# Tuning a nanobody against a PIN domain-containing protein

The target is a PIN domain-containing protein, or possibly one domain of it.

Target sequence: MTLLLDTHAFLWWLDDPQLLSKAARKAIGDGKNTVYVSAAVVWEIAIKRALGKLDAPHDLEAAMTANRFLLLPITVPHVLAVETLPDHHRDPFDRLLIAQARHEGFKFVSRDSHVARYGVPHIVA

Starting nanobody (VHH) sequence: QLQLVESGGGLVQAGGSLRLSCTASGSYRGIGWFRQGPGKEREFVAVILAWSGRTYYVDSVKGRFTISRDNAKNTLYLQMNSLKSEDTAVYYCAASSKIEVDDYEYWGKGTRVTVSS

The site on the target combines helical residues, including Leu11, Asp15, Lys48 and Arg49, with a loop running from Gly52 to His58. Numbering is sequential along each chain and follows no antibody scheme.

Each candidate adds a mutation to the incumbent, the best binder so far. All structures and binding effects are computed rather than measured, and may be mistaken.

## 1. Tyrosine 56 to tryptophan

Q: I'm curious: does tyrosine 56 to tryptophan leave the target more firmly bound?

A: No, far less firmly, the prediction says. Binder Tyr56 hydrogen-bonds to the backbone of target Arg49 and rests against Ala50, Leu51 and Gly52. Tryptophan yields no reliable pose, perhaps because its larger ring fits this spot poorly.

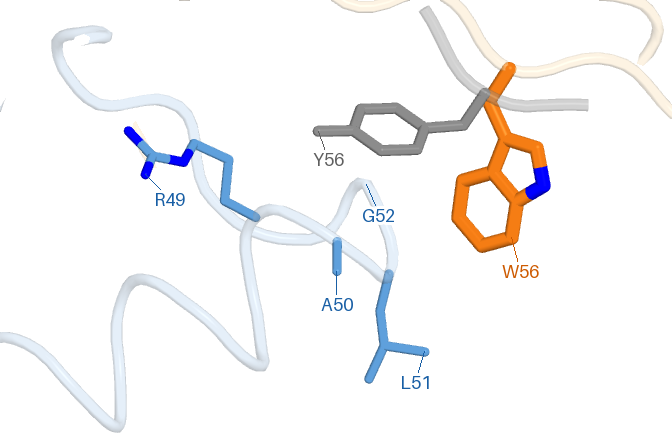
Tyrosine 56 to tryptophan, with the old side chain grey, the new one orange, and target Arg49, Ala50, Leu51 and Gly52 blue. The close-ups each come from a single predicted structure, whose polar contacts are dashed; the discussion ignores those that don't recur across predictions.

## 2. Serine 52 to arginine

Q: Is complex formation favoured or disfavoured by serine 52 to arginine?

A: Strongly disfavoured, as modelled. Binder Ser52 hydrogen-bonds to target Asp55 through both backbone and side chain. Arginine could pair with aspartate in principle, but this candidate cannot be placed confidently, suggesting that size matters more than charge.

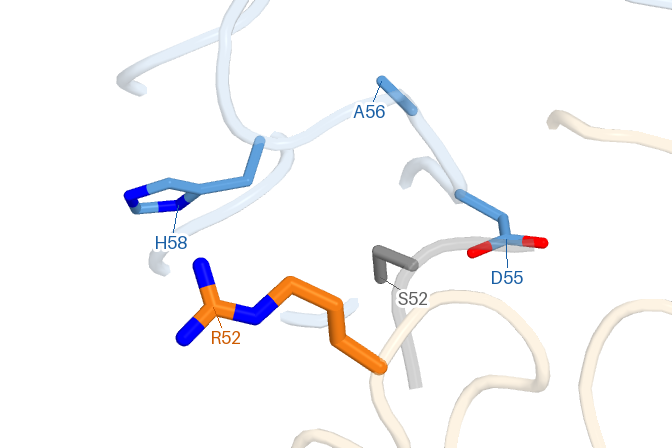
Serine 52 to arginine, with target Asp55, Ala56 and His58.

## 3. Tryptophan 51 to histidine

Q: Should I expect tryptophan 51 to histidine to boost binding?

A: No, expect a steep decline. Binder Trp51 lies across target Leu14, Asp15, Asp55, Ala56 and Pro57, and its backbone hydrogen-bonds to Asp55. No trustworthy pose emerges with histidine, which is probably too small and polar to cover that patch.

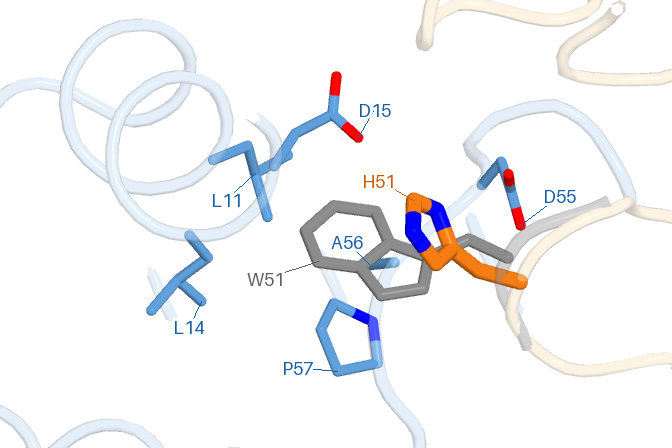
Tryptophan 51 to histidine, with target Leu14, Asp15, Asp55 and Pro57.

## 4. Lysine 98 to glycine

Q: I'd appreciate your insight: does lysine 98 to glycine tighten the hold on the target?

A: No, the predicted hold is about the same. Neither residue keeps a lasting contact with the target, which may explain the indifference. The starting design remains the incumbent.

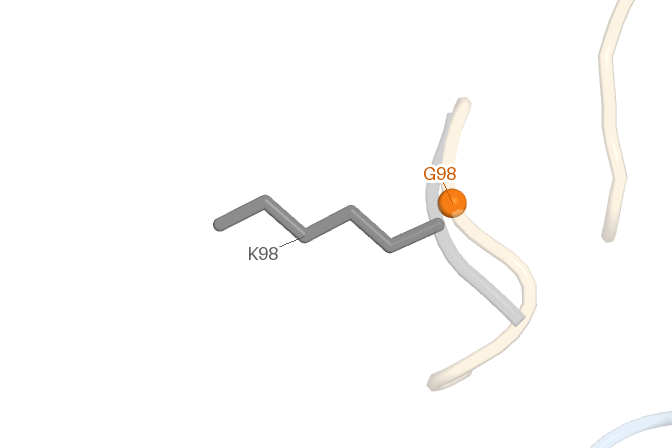
Lysine 98 to glycine, with no target residue near enough to draw.

## 5. Valine 101 to arginine

Q: Does valine 101 to arginine favour or disfavour the complex?

A: It is predicted to disfavour it heavily. Binder Val101 touches target Lys53, and their backbones share a hydrogen bond. Arginine leaves the pose unresolved, and a long, positive side chain beside that lysine is a plausible cause.

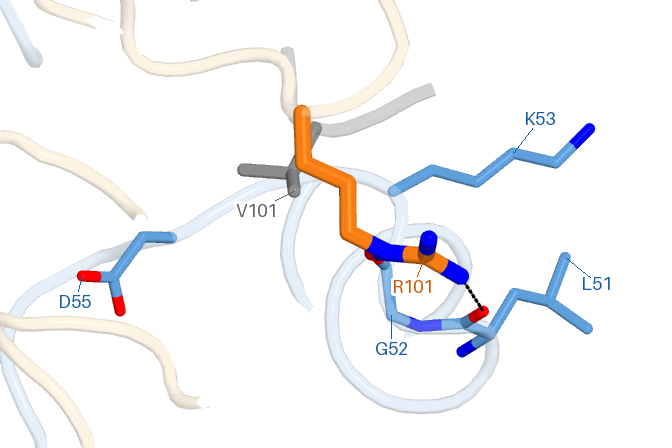
Valine 101 to arginine, with target Leu51, Gly52, Lys53 and Asp55.

## 6. Valine 101 to isoleucine

Q: Should I expect a boost from valine 101 to isoleucine?

A: Yes, a boost is predicted. Binder Ile101 keeps valine's contacts with target Lys53, while binder Glu100 gains a salt bridge to target Lys48 and contact with Leu54. Binder Ala50 loses its backbone hydrogen bond to target Asp55, and binder Ile99 leaves target Leu54. Any benefit may therefore be indirect. This candidate becomes the incumbent.

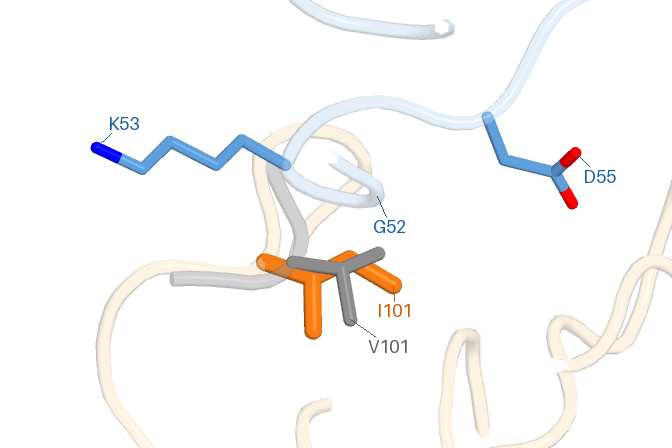
Valine 101 to isoleucine, with target Gly52, Lys53 and Asp55.

## 7. Tyrosine 56 to tryptophan

Q: With Ile101 in the binder, does tyrosine 56 to tryptophan hold the target more firmly?

A: No, the computed hold is far weaker. The incumbent's tyrosine still bonds to the backbone of target Arg49 and touches Ala50 through Gly52. Tryptophan, bulkier and lacking the hydroxyl, again gives no dependable pose.

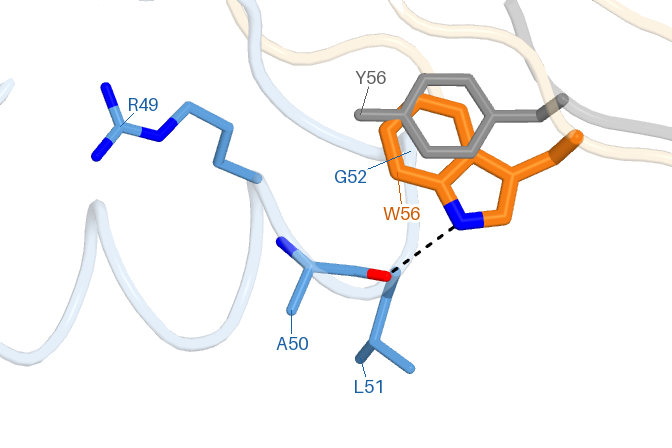
Tyrosine 56 to tryptophan, with target Arg49 through Gly52.

## 8. Isoleucine 99 to leucine

Q: Is complex formation favoured or disfavoured by isoleucine 99 to leucine?

A: Favoured, by prediction. Both residues touch target Leu11 and hydrogen-bond backbone to backbone with Asp55, so the contacts do not explain the gain. Leucine's different branching may simply fit better. The new incumbent carries Leu99 and Ile101.

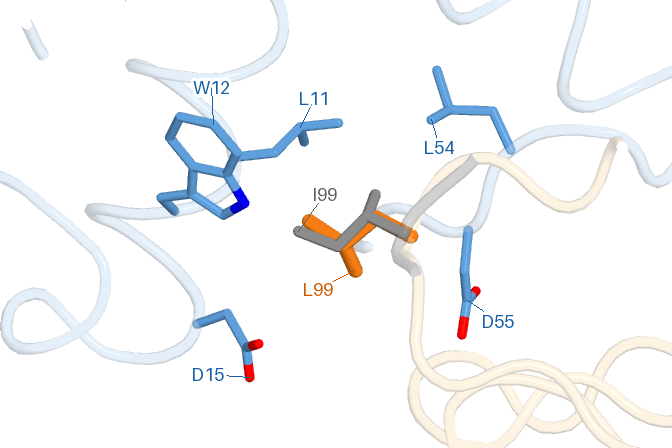
Isoleucine 99 to leucine, with target Leu11, Trp12, Leu54 and Asp55.

## 9. Isoleucine 101 to valine

Q: Should I expect isoleucine 101 to valine to boost binding now?

A: No, expect little change. The contacts with target Lys53 persist. Binder Leu49 and Leu99 gain packing, while binder Trp51 loses target Leu11 and binder Ser52 and Tyr56 give up hydrogen bonds. Isoleucine's earlier advantage seems to depend on its surroundings. The incumbent keeps Ile101.

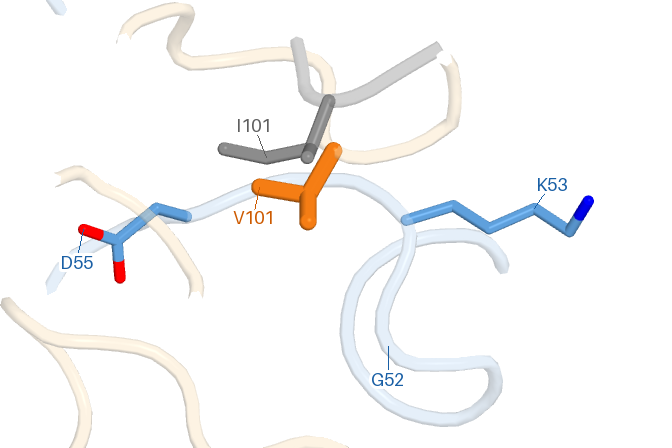
Isoleucine 101 to valine, with target Gly52, Lys53 and Asp55.

## 10. Tryptophan 51 to histidine

Q: I'm curious about this incumbent: does tryptophan 51 to histidine make its grip firmer?

A: No, much looser in the prediction. Histidine keeps the backbone hydrogen bond to target Asp55 and adds a side-chain bond, but surrenders tryptophan's contacts with target Leu11, Leu14, Asp15, Ala56 and Pro57. Binder Ser52 also loses its side-chain bond to that aspartate. Polar bonding apparently cannot replace the broad ring.

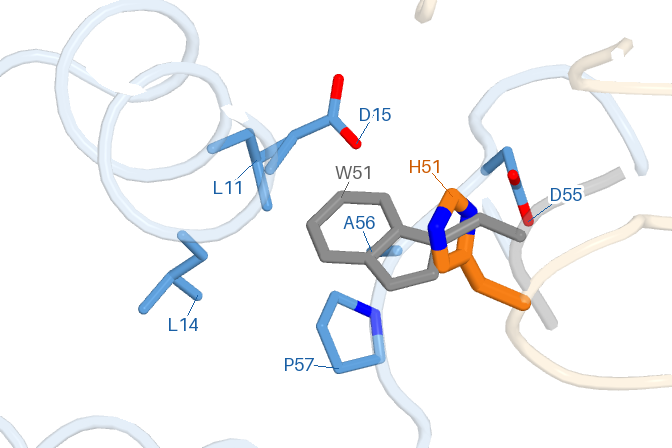
Tryptophan 51 to histidine, with target Leu11, Leu14, Asp55 and Pro57.

## 11. Serine 52 to lysine

Q: Is the complex favoured or disfavoured by serine 52 to lysine?

A: Sharply disfavoured, as computed. Serine hydrogen-bonds to target Asp55, whereas lysine, like arginine, produces no credible pose. A compact hydroxyl seems to suit this aspartate better than a long, positive side chain does.

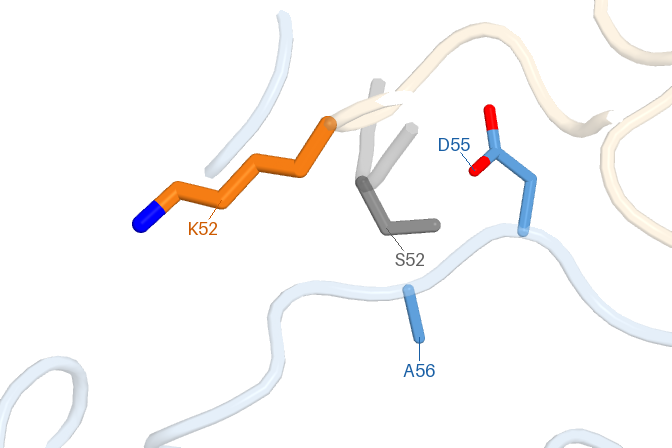
Serine 52 to lysine, with target Asp55 and Ala56.

## 12. Leucine 99 to glutamine

Q: Should I expect leucine 99 to glutamine to strengthen binding?

A: No, expect a decline. Glutamine retains the contact with target Leu11 and the backbone bond to Asp55, but binder Trp51 no longer reaches target Leu11. A polar amide is probably a poorer neighbour for this hydrophobic patch.

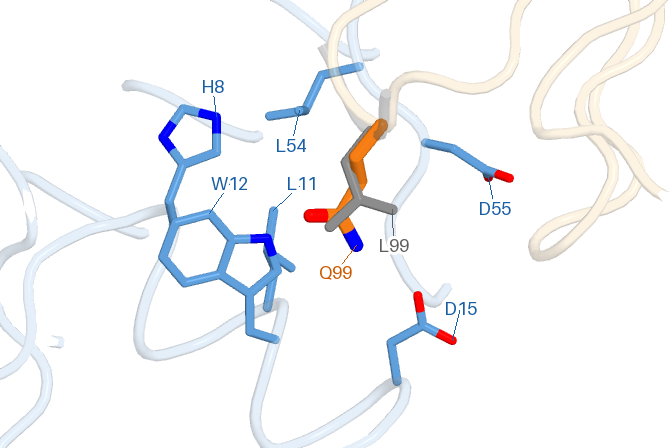
Leucine 99 to glutamine, with target His8, Leu11, Trp12 and Asp55.

## 13. Isoleucine 101 to tryptophan

Q: I'd welcome your view: does isoleucine 101 to tryptophan leave the target more firmly bound?

A: No, less firmly, as modelled. Tryptophan preserves the contacts with target Lys53 and reaches Leu54. Binder Tyr56 also gains contact with target Ala50, and the backbone of binder Asp102 bonds to target Lys53. These additions leave the decline unexplained, though the ring's bulk may carry a cost.

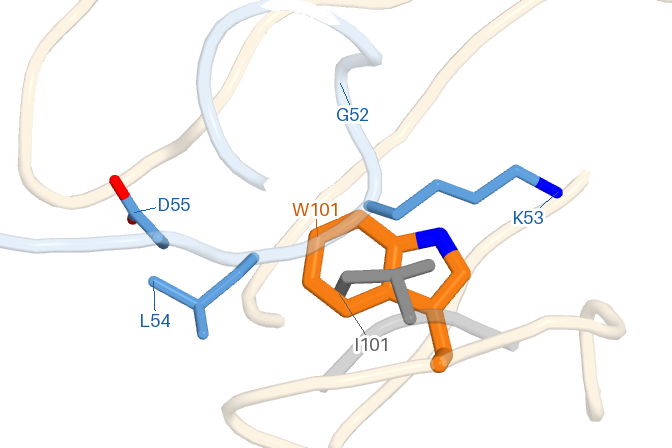
Isoleucine 101 to tryptophan, with target Gly52 through Asp55.

## 14. Tyrosine 56 to tryptophan

Q: With Leu99 and Ile101 in the binder, does tyrosine 56 to tryptophan favour or disfavour the complex?

A: The prediction strongly disfavours it. This time there is a pose to inspect: tryptophan touches target Arg49, Ala50 and Gly52 but loses Leu51, and the hydrogen bond moves from the backbone of Arg49 to that of Ala50. Tyrosine's particular geometry appears to matter in every background tried.

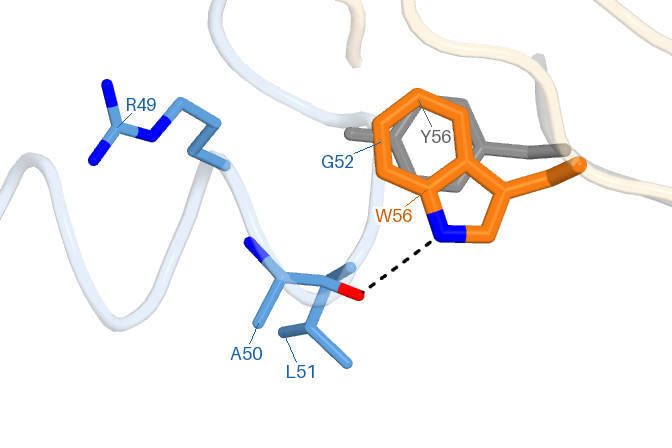
Tyrosine 56 to tryptophan, with target Arg49, Ala50, Leu51 and Gly52.

## 15. Isoleucine 101 to threonine

Q: Should I expect a boost from isoleucine 101 to threonine?

A: No, expect weaker binding. Threonine keeps the backbone bond to target Lys53 and adds a hydrogen bond to the backbone of Gly52, but no longer packs against Lys53. Binder Glu100 moves away from the like charge of target Glu44, yet loses its packing against Lys48. The lost packing may outweigh the polar gains.

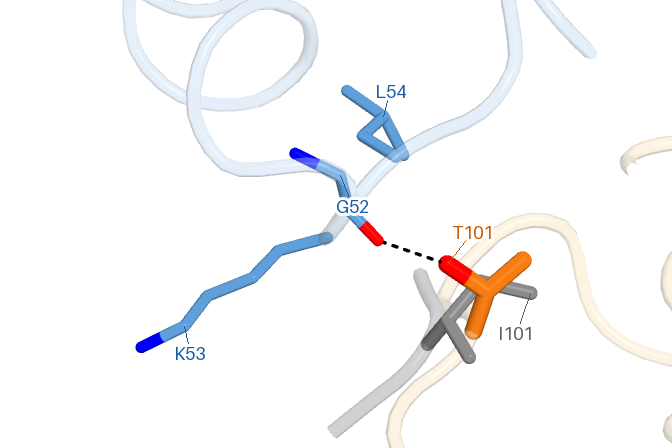
Isoleucine 101 to threonine, with target Gly52, Lys53 and Leu54.

## 16. Leucine 49 to phenylalanine

Q: I'm curious: does leucine 49 to phenylalanine give a firmer hold than the incumbent's?

A: Yes, a firmer hold is predicted. Binder Leu49 touches only target Asp55, whereas phenylalanine spans Gly52, Leu54 and Asp55. Binder Tyr56 gains packing against target Arg49, although binder Ile101 loses its packing against target Lys53. The flat ring probably covers the loop more fully, and the mutation is kept.

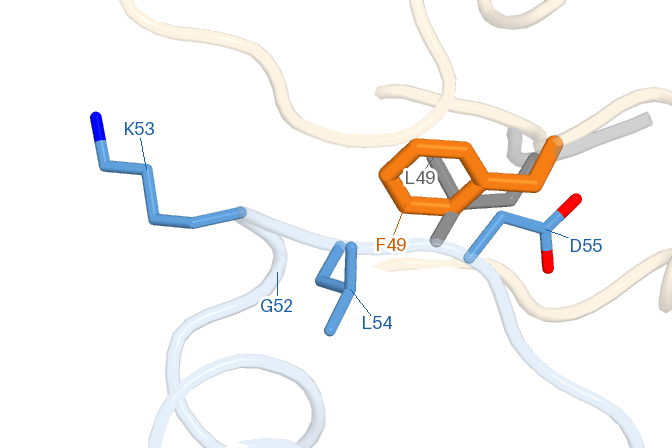
Leucine 49 to phenylalanine, with target Gly52 through Asp55.

## What this target wants

The best design combines valine 101 to isoleucine, isoleucine 99 to leucine and leucine 49 to phenylalanine. It is predicted to bind far better than the starting design, with moderate confidence in the modelled interface.

Final sequence: QLQLVESGGGLVQAGGSLRLSCTASGSYRGIGWFRQGPGKEREFVAVIFAWSGRTYYVDSVKGRFTISRDNAKNTLYLQMNSLKSEDTAVYYCAASSKLEIDDYEYWGKGTRVTVSS

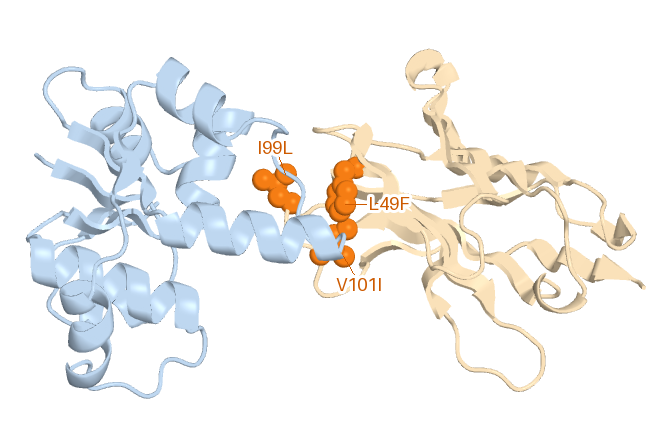
The whole final complex, with the target pale blue, the binder pale orange, and side chains that differ from the start as orange spheres.

The predictions favour a binder that grips the target's loop, especially Asp55, through hydrogen bonds surrounded by packing. On the binder, they favour broad Trp51 to bridge helix and loop, small Ser52 to bond with the aspartate, and Tyr56 to reach the backbone of target Arg49. Every replacement tried at these positions brings a large predicted loss.

Binder positions 99 and 101 pair with the loop's backbone and do best with medium-sized hydrophobic side chains: leucine at 99 and, alongside it, isoleucine or valine at 101. At binder position 49, aromatic phenylalanine is preferred to leucine. Salt bridges from binder Arg29 to target Asp15 and from binder Glu100 to target Lys48 appear in the final model, but no candidate tests them directly.

The predictions argue against giving the binder long, positive side chains at 52 or 101, histidine at 51, tryptophan at 56 or 101, or polar replacements at 99 or 101. They favour a close fit to the loop, which extra contacts alone do not guarantee.